The target is the FAD assembly factor SdhE from Granulosicoccus, or possibly one domain of it: MNVEAEKLSKLRWRCRRGMRELDQAMRAYLDDHYVAASADEQALFEELQDLQDPDLFKLISGKAKEARYQIILDKMSFTLASRT

The starting binder is an antibody Fv with these heavy-chain and light-chain variable domains: VH: QVQLQQPGADLVRPGVSVKLSCKASGYTFTDSEINWVKQRPGQGLEWIGMIHFIDGDTRLSQKFKDKATLTVDKSSSTAYMQLSSPTSEDSAVYYCAREDVEKDILDYWGQGTLVTVSA VL: DIVLTQSPASLTVSLGQRATISCRASKSITNSIDNFLEWYQQKPGQPPKLLIYRASNLASGIPARFSGSGSRTDFTLTINPVEADDVATYYCQQDFKLPLTFGGGTKLEIK

Predicted structure:
């Protein structure tokens, strides 16, 4: 397995938070947007994966706002809406 | 074709740790997780935990945190579960099961290993 | 943890009749996208076999006489018509939240 494929597998595992709302949002971004994103945006997504689940949930659910993550959060929301 | 190979049985003395194997073939196992499930004779199913092949990182049921240790060997495509300090309560069939990459459902199961802890 | 309660614990039916098995979750296992409940069939000496995923979708190779329905906390597996090969124990399982949990099982017998 090459280095890029191994990185994507690790990122996909880190999307598995153990609660479907978080898992689905994180997976949606990774599957549809991460590879094509700029290096800066990719780093912000990886930073989101480092958050604790309560903080991540607040951002994904819209209960908290953080401007620098908003482009990623909007892509999560848009992608999930297009799948329903 | 997806296969998960498990030894059929293992006879274990109390207190002597046992390591169960689950050899995966027929799919790209490094893109998915292996789950472990316990079933006592004549009883229902209990989830033990899951492991990611690339990282060796795990999610364990709280009930099994001090009982089960999950590991992988990427070179042999094999997942392992070690039972520490076995007692008669650990006598059961232990299944490994693959999570489907897209749906995260347990679509393929091994045949199970019957662990018998003798006095 | 999400507790799944199956009923009945055992069920006896005649060949050709309908069998209905219930699974109730202690919390909703449904979101805006899916219902996160699976059904498995297990015969003695065999591993569980996936029948239904996401409450209502047939797994590959499963006959259409198996169907699933329900949402939120109440789910049903239906076998219609029941055939001799259906003698087994049936389990529901949720994958909405870790830890994964299973129902207690329903044993189906033919009279």
């Amino acid at each position: 397995m090459n280095v890029e494929a191994e990185k994507l597998s690790k990122l996909r595992w880190r999307c598995r938070r153990g609660m479907r709302e978080l898992d689905q949002a994180m997976r949606a971004y990774l599957d549809d947007h991460y590879v094509a994103a700029s290096a800066d945006e990719q780093a912000l997504f990886e930073e989101l994966q480092d958050l604790q689940d309560p903080d991540l949930f607040k951002l994904i659910s819209g209960k908290a706002k953080e401007a620098r993550y908003q482009i990623i959060l909007d892509k999560m929301s848009f992608t999930l809406a297009s799948r329903t | 074709q997806v296969q998960l190979q498990q030894p059929g049985a293992d006879l274990v003395r109390p207190g002597v740790s046992v390591k169960l194997s689950c050899k995966a073939s027929g799919y790209t196992f490094t893109d998915s997780e292996i789950n472990w499930v316990k079933q006592r004779p004549g009883q229902g199913l209990e989830w033990i935990g899951m492991i990611h092949f690339i990282d060796g990182d795990t999610r364990l049921s709280q009930k099994f945190k001090d009982k089960a240790t999950l590991t992988v060997d990427k070179s042999s495509s094999t997942a392992y579960m070690q039972l520490s300090s076995p007692t008669s309560e650990d006598s059961a069939v232990y299944y490994c099961a693959r999570e489907d990459v897209e749906k995260d459902i347990l679509d393929y199961w091994g045949q199970g290993t019957l662990v018998t802890v003798s006095a | 943890d999400i507790v799944l309660t199956q009923s009945p614990a055992s069920l006896t039916v005649s060949l050709g009749q309908r069998a209905t098995i219930s699974c109730r979750a202690s919390k909703s296992i449904t979101n805006s996208i899916d219902n996160f409940l699976e059904w498995y069939q297990q015969k003695p000496g065999q591993p569980p076999k996936l029948l239904i995923y996401r409450a209502s979708n047939l797994a590959s190779g499963i006959p259409a006489r198996f169907s699933g329905s329900g949402s939120r906390t109440d789910f049903t597996l239906t076998i219609n018509p029941v055939e001799a090969d259906d003698v087994a124990t049936y389990y529901c399982q949720q994958d909405f939240k870790l830890p994964l949990t299973f129902g207690g099982g329903t044993k189906l017998e033919i009279k």

The site is a largely helical, arginine-rich surface. The heavy chain covers target Ser9, Lys10 and Trp13 and reaches Arg12, Arg16, Arg20 and Arg27, while the light chain meets target Gly18, Arg20, Glu21 and Gln24. Numbering runs sequentially along each chain.

All structures and outcomes here are computed, and none has been checked by experiment. Each step is compared with the parent sequence, meaning the best design up to that point.

## Step 1: Heavy-chain Glu33

Problem: Heavy-chain Glu33, in CDR-H1, rests against target Trp13. What does the substitution E33Y do?

Solution: It is predicted to stabilize the complex. Tyr33 keeps the contact with Trp13 and also packs against target Arg16. An aromatic ring is probably a better neighbor for tryptophan than a carboxylate, which is costly to shield from water. E33Y enters the parent sequence.

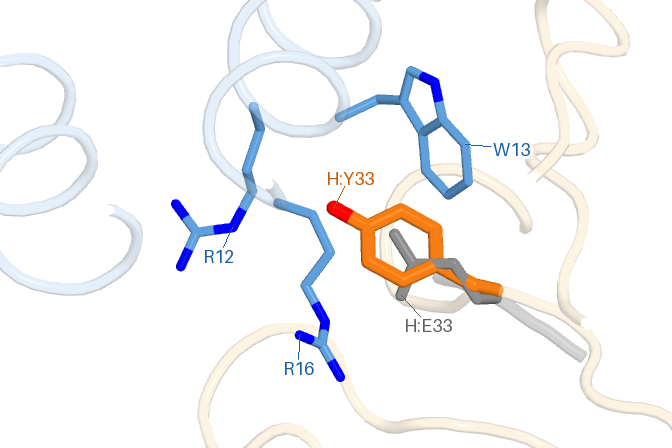
Heavy-chain E33Y beside target Arg12, Trp13 and Arg16, with the old side chain gray, the new one orange and target residues blue. Throughout, dashed lines are the polar contacts of just the one model drawn; the text follows the consensus of the predictions, so the two can differ.

## Step 2: The tyrosine hydroxyl

Problem: Heavy-chain Y33F removes the hydroxyl and keeps the ring. Does the difference matter?

Solution: Predicted affinity is about the same. Phe33 lies against target Trp13 and Arg16 just as tyrosine does, suggesting that the ring supplies the benefit. The parent sequence keeps Tyr33.

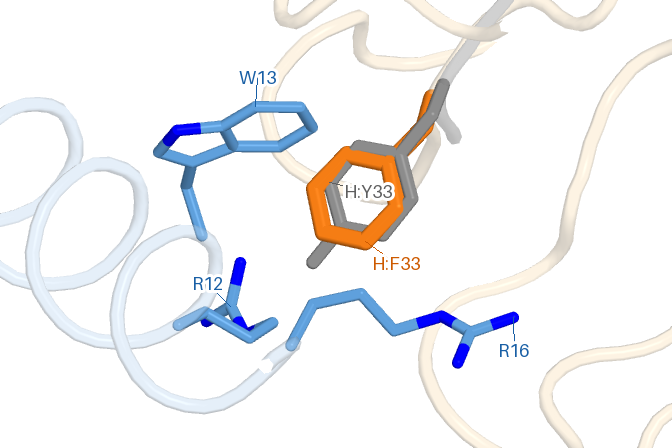
Heavy-chain Y33F with target Arg12, Trp13 and Arg16.

## Step 3: Heavy-chain Asp104

Problem: Heavy-chain Asp104, in CDR-H3, forms salt bridges with target Arg16, Arg20 and Arg27. What follows from lengthening it with D104E?

Solution: Predicted affinity rises. Glu104 keeps the bridges to Arg20 and Arg27, but loses Arg16 and a backbone hydrogen bond to Arg20. Like aspartate, it sits near the negative charge of target Asp23. Nearby, heavy-chain Glu102 gains a salt bridge to Arg27, so the loop may fit better as a whole, though the contacts give no clear explanation. D104E is carried forward.

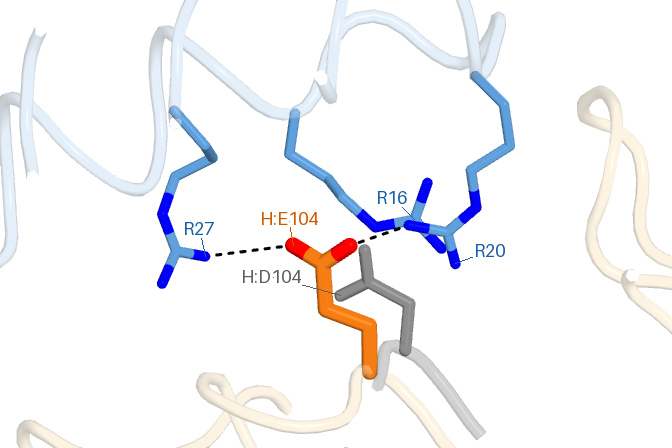
Heavy-chain D104E among target Arg16, Arg20 and Arg27.

## Step 4: Tryptophan among arginines

Problem: Aromatic rings can stack against arginine. How does heavy-chain E104W fare?

Solution: By the model, this design is less likely to bind. Trp104 presses against target Arg16, Arg20, Asp23 and Arg27, but the salt bridges from this position disappear. Heavy-chain His52 also loses its hydrogen bond to the backbone of target Ser9. A bulky ring may fit poorly in this charged patch, and Glu104 stays.

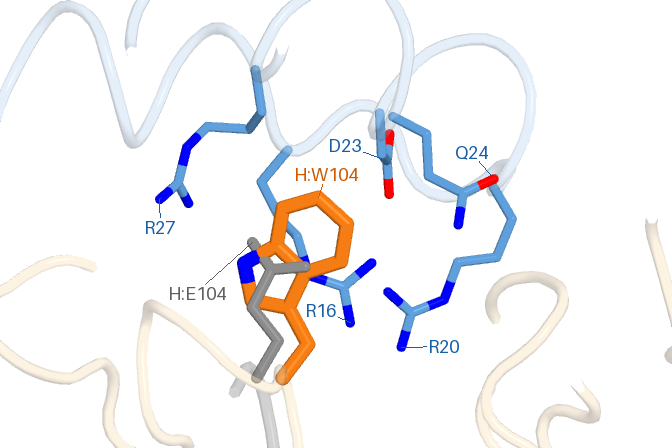
Heavy-chain E104W with target Arg16, Arg20, Asp23, Gln24 and Arg27.

## Step 5: Proline in CDR-H3

Problem: Heavy-chain E104P puts a small, rigid, neutral residue at the same position. What is the result?

Solution: It is about level with the parent sequence. Pro104 gives up the salt bridges, but it packs on target Arg20, hydrogen-bonds to it through the backbone and brings no negative charge near Asp23. These effects may offset one another. Lost charge alone is therefore unlikely to explain the tryptophan result, which leaves bulk as a plausible cause. Glu104 is retained.

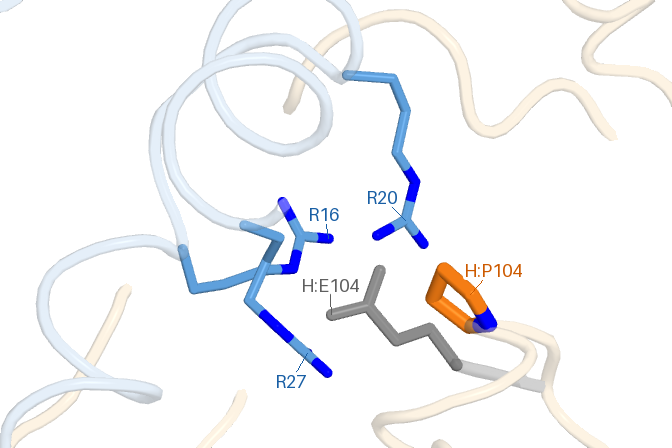
Heavy-chain E104P with target Arg16, Arg20 and Arg27.

## Step 6: Position 33 revisited

Problem: With heavy-chain Glu104 in place, what happens when heavy-chain Y33E restores the original residue?

Solution: The substitution is predicted to destabilize the complex. Both side chains touch target Trp13, and tyrosine no longer packs on Arg16 in this parent sequence, so the nature of the Trp13 contact seems to matter. The salt bridge from heavy-chain Glu102 to target Arg27 also disappears. Tyr33 remains.

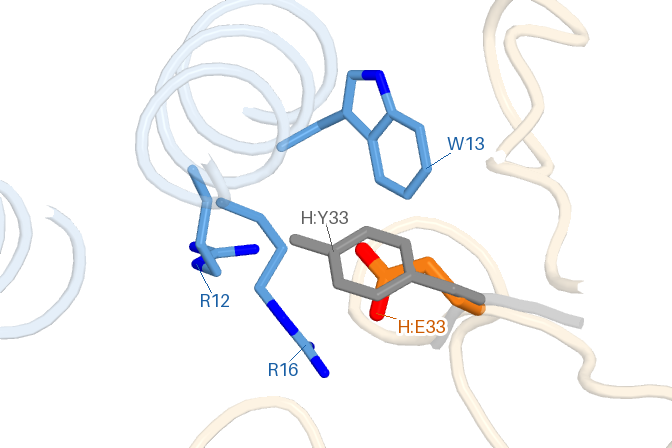
Heavy-chain Y33E beside target Arg12, Trp13 and Arg16.

## Step 7: Light-chain Phe36

Problem: Light-chain Phe36, in CDR-L1, packs against target Arg20 and Gln24. What does shrinking it with F36V do?

Solution: Predicted affinity hardly moves. Val36 still touches Arg20 but no longer reaches Gln24. Light-chain Asp34 gains a salt bridge to Arg20 and a hydrogen bond to Gln24, perhaps compensating for this and other lost contacts. The parent sequence keeps Phe36.

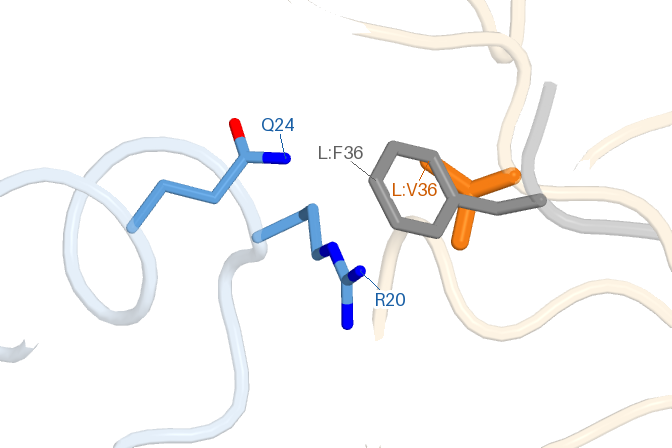
Light-chain F36V with target Arg20 and Gln24.

## Step 8: Light-chain Asn31

Problem: Light-chain Asn31, in CDR-L1, hydrogen-bonds to target Gln24. How does N31F, whose side chain cannot make that bond, compare?

Solution: It is superior by the score. Phe31 packs against target Glu21 and Gln24. Polar side chains have hydrocarbon stems, and covering these with a ring may be worth more than a hydrogen bond that water could also supply. N31F joins the parent sequence.

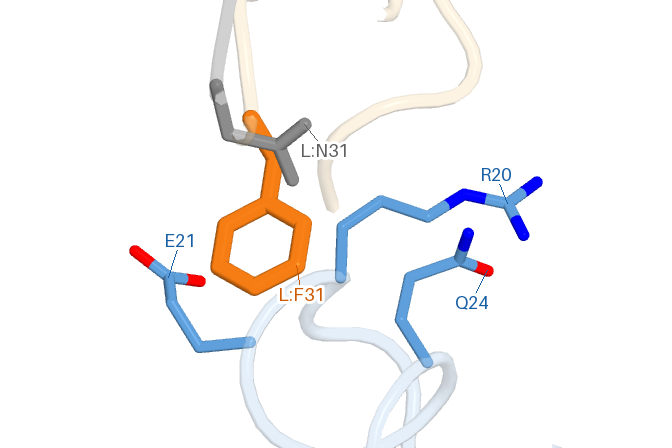
Light-chain N31F with target Arg20, Glu21 and Gln24.

## Step 9: A substitution in each chain

Problem: What comes of combining heavy-chain T30N, in CDR-H1, with light-chain L98F, in CDR-L3?

Solution: The pair makes binding more likely, by the model. Asn30 keeps threonine's contact with target Met1 but loses its contacts with Ser9 and Arg12. Phe98 preserves leucine's backbone hydrogen bond and packing with target Gly18, and extends over Arg16 and Arg17. Heavy-chain Glu104 also gains a salt bridge to Arg16. Broader coverage of this target loop could help, but neither substitution is tested alone, so neither can take the credit. Both are carried forward.

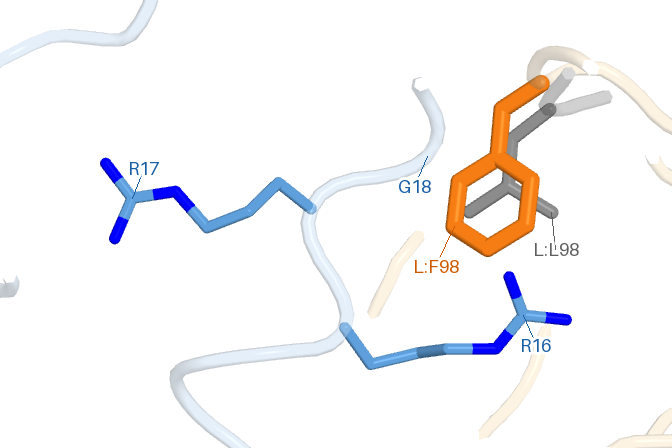
Light-chain L98F with target Arg16, Arg17 and Gly18.

## Step 10: Light-chain Asp34

Problem: Light-chain Asp34, in CDR-L1, only grazes target Gln24. What does the longer reach of D34E do?

Solution: The design is essentially unchanged by the score. Glu34 forms a hydrogen bond with Gln24, but such a bond at the edge of the site may do little more than replace one with water. Asp34 stays.

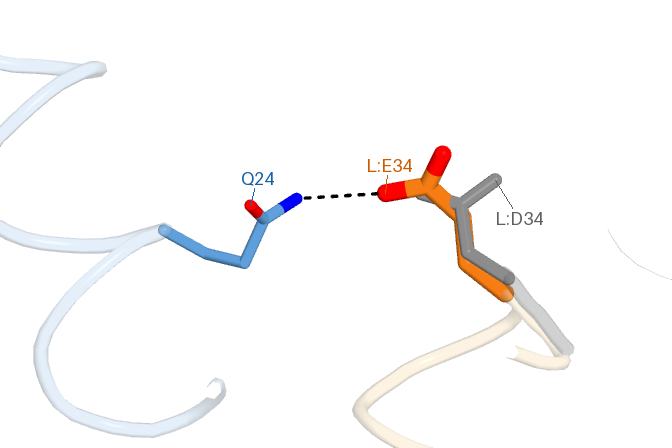
Light-chain D34E beside target Gln24.

## Step 11: Hydroxyl groups in both chains

Problem: How does the complex respond to heavy-chain D57T, in CDR-H2, together with light-chain F96Y, in CDR-L3?

Solution: Its predicted stability is much the same. Thr57 keeps aspartate's hydrogen bond to target Trp13 but loses the packing against it. Tyr96 retains phenylalanine's packing and backbone hydrogen bond with target Arg20, while trading packing on Glu21 for a hydrogen bond. These look like even exchanges, although the pair could hide opposing effects. Neither is kept.

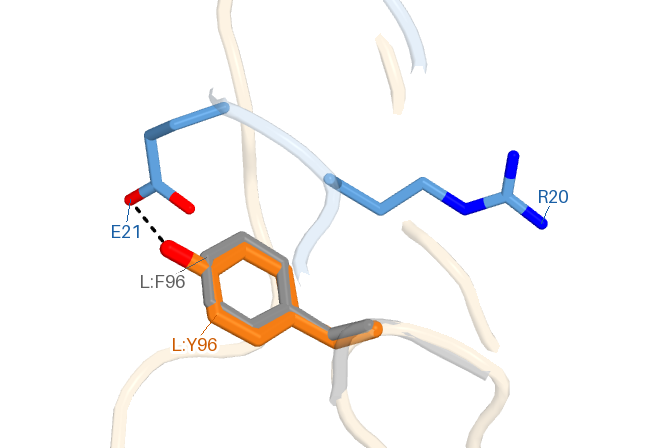
Light-chain F96Y with target Arg20 and Glu21.

## Step 12: Heavy-chain Asp31

Problem: Heavy-chain Asp31, in CDR-H1, makes glancing contact with target Met1 and Arg12. What does the hydrophobic substitution D31L change?

Solution: The model finds binding about as likely as before. Leu31 only brushes Arg12, so it probably buries too little surface to matter. The parent sequence is unchanged.

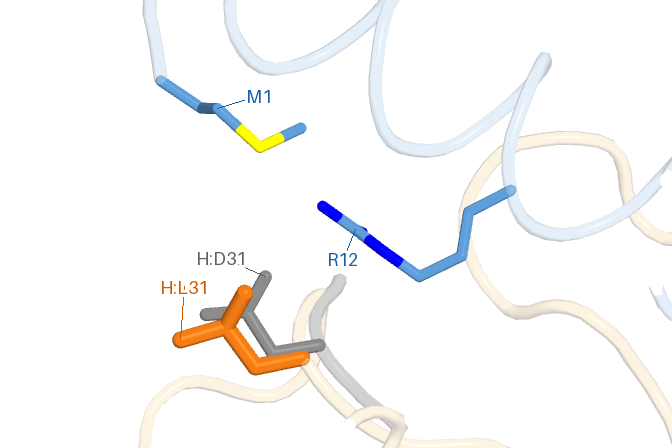
Heavy-chain D31L near target Met1 and Arg12.

## Step 13: Heavy-chain Ile54

Problem: Heavy-chain Ile54, in CDR-H2, lies against target Met1, Glu6 and Lys10. How does I54F perform there?

Solution: Predicted affinity holds steady. Phe54 touches the same target residues, so the larger side chain appears to find nothing new to cover. Ile54 is retained.

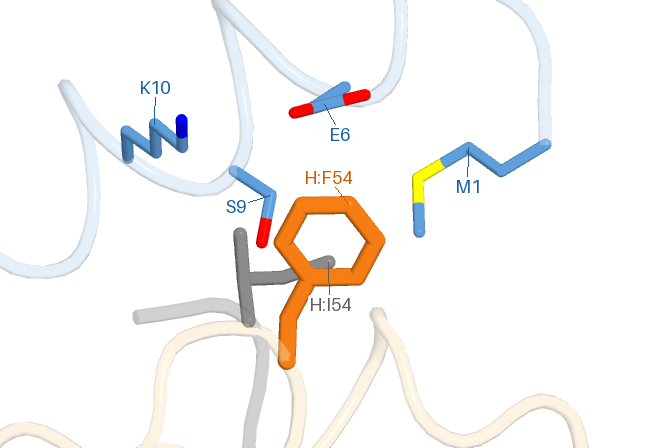
Heavy-chain I54F with target Met1, Glu6, Ser9 and Lys10.

## Step 14: Heavy-chain Tyr33 and light-chain Phe31

Problem: What happens when heavy-chain Y33F is paired with light-chain F31N?

Solution: The design is inferior by the score. Phe33 keeps tyrosine's contact with target Trp13 and adds Arg12 and Arg16. Light-chain Phe31, which in this parent sequence covers target Leu80 as well as Glu21 and Gln24, gives way to an asparagine that hydrogen-bonds to Glu21 and Gln24. Y33F made little difference in an earlier background, so losing the light-chain ring is the likelier cause. Neither substitution is kept.

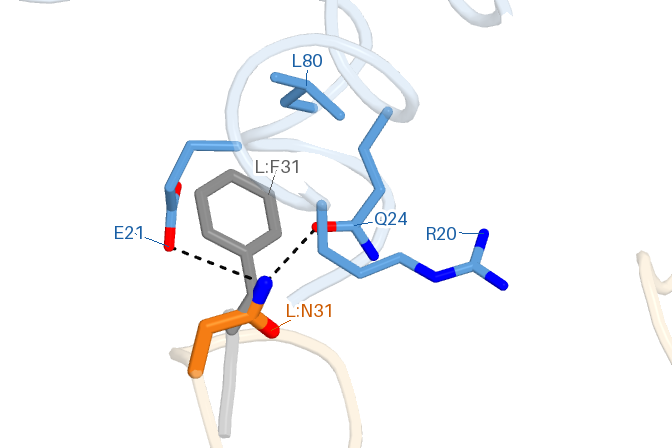
Light-chain F31N with target Arg20, Glu21, Gln24 and Leu80.

## Step 15: Heavy-chain Ile54 and light-chain Phe31

Problem: And if light-chain F31N is paired with heavy-chain I54F instead?

Solution: Predicted affinity falls. Phe54 now packs only on target Glu6, losing Met1 and Lys10, and Asn31 again replaces ring packing with hydrogen bonds to target Glu21 and Gln24. I54F alone was neutral in this same parent sequence, which points to F31N, by itself or through its effect on the pair. The parent sequence stands.

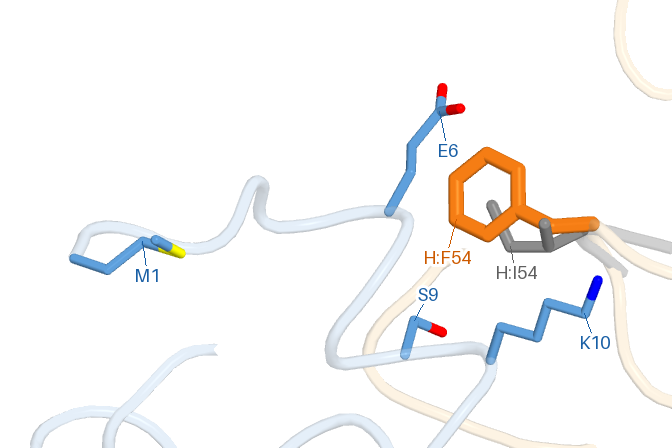
Heavy-chain I54F with target Met1, Glu6, Ser9 and Lys10.

## Step 16: Heavy-chain Asp57

Problem: What does heavy-chain D57T do on its own?

Solution: It is predicted neither to stabilize nor to destabilize the complex appreciably. Thr57 preserves the hydrogen bond to target Trp13, and heavy-chain Asp55 picks up packing on Trp13 as position 57 loses it. A negative charge seems unnecessary here. Asp57 remains.

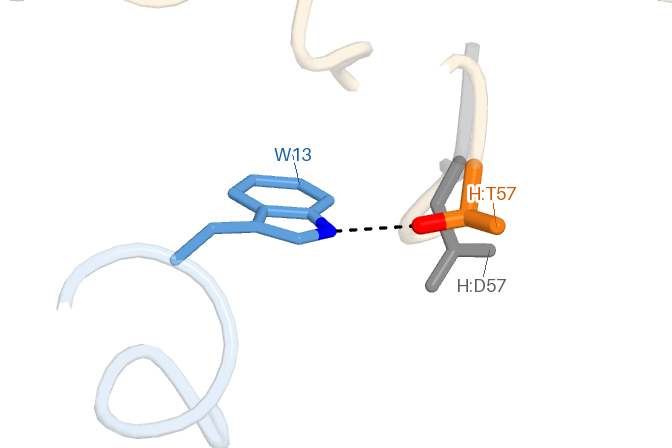
Heavy-chain D57T beside target Trp13.

## The resulting design

The best design is the parent sequence established in step 9: VH: QVQLQQPGADLVRPGVSVKLSCKASGYTFNDSYINWVKQRPGQGLEWIGMIHFIDGDTRLSQKFKDKATLTVDKSSSTAYMQLSSPTSEDSAVYYCAREDVEKEILDYWGQGTLVTVSA VL: DIVLTQSPASLTVSLGQRATISCRASKSITFSIDNFLEWYQQKPGQPPKLLIYRASNLASGIPARFSGSGSRTDFTLTINPVEADDVATYYCQQDFKFPLTFGGGTKLEIK

It carries heavy-chain T30N, E33Y and D104E, and light-chain N31F and L98F. By the model, it is far more likely to bind than the starting antibody, and its interface is predicted with confidence.

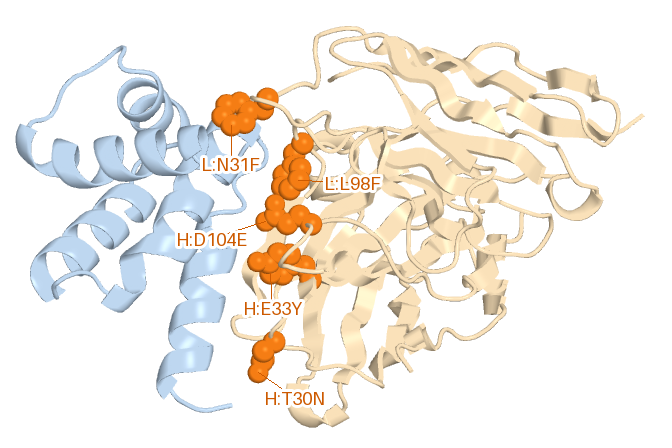
The whole final complex, with the target pale blue, the binder pale orange and the side chains that differ from the start shown as orange spheres.

## What this target wants

The predictions favor aromatic rings at specific positions. Target Trp13, surrounded by heavy-chain Met50, His52, Asp57 and Arg59, is better served by tyrosine or phenylalanine at heavy-chain position 33 than by glutamate. The patch formed by target Glu21, Gln24 and Leu80 favors phenylalanine over asparagine at light-chain position 31. Light-chain Phe98 covers target Arg16 to Gly18, though its benefit is seen only together with heavy-chain Asn30.

Target Arg16, Arg20 and Arg27 pair with acidic side chains in the model: heavy-chain Glu99, Glu102 and Glu104, and light-chain Asp95. Heavy-chain position 104 favors glutamate over aspartate and tolerates proline. Light-chain Phe96 and Phe98 add backbone hydrogen bonds to target Arg20 and Gly18.

The predictions argue against tryptophan at heavy-chain position 104 and against returning heavy-chain Tyr33 or light-chain Phe31 to its original polar residue. They show little reward for the substitutions tried at heavy-chain positions 31, 54 and 57 or light-chain positions 34, 36 and 96, even when a new hydrogen bond forms.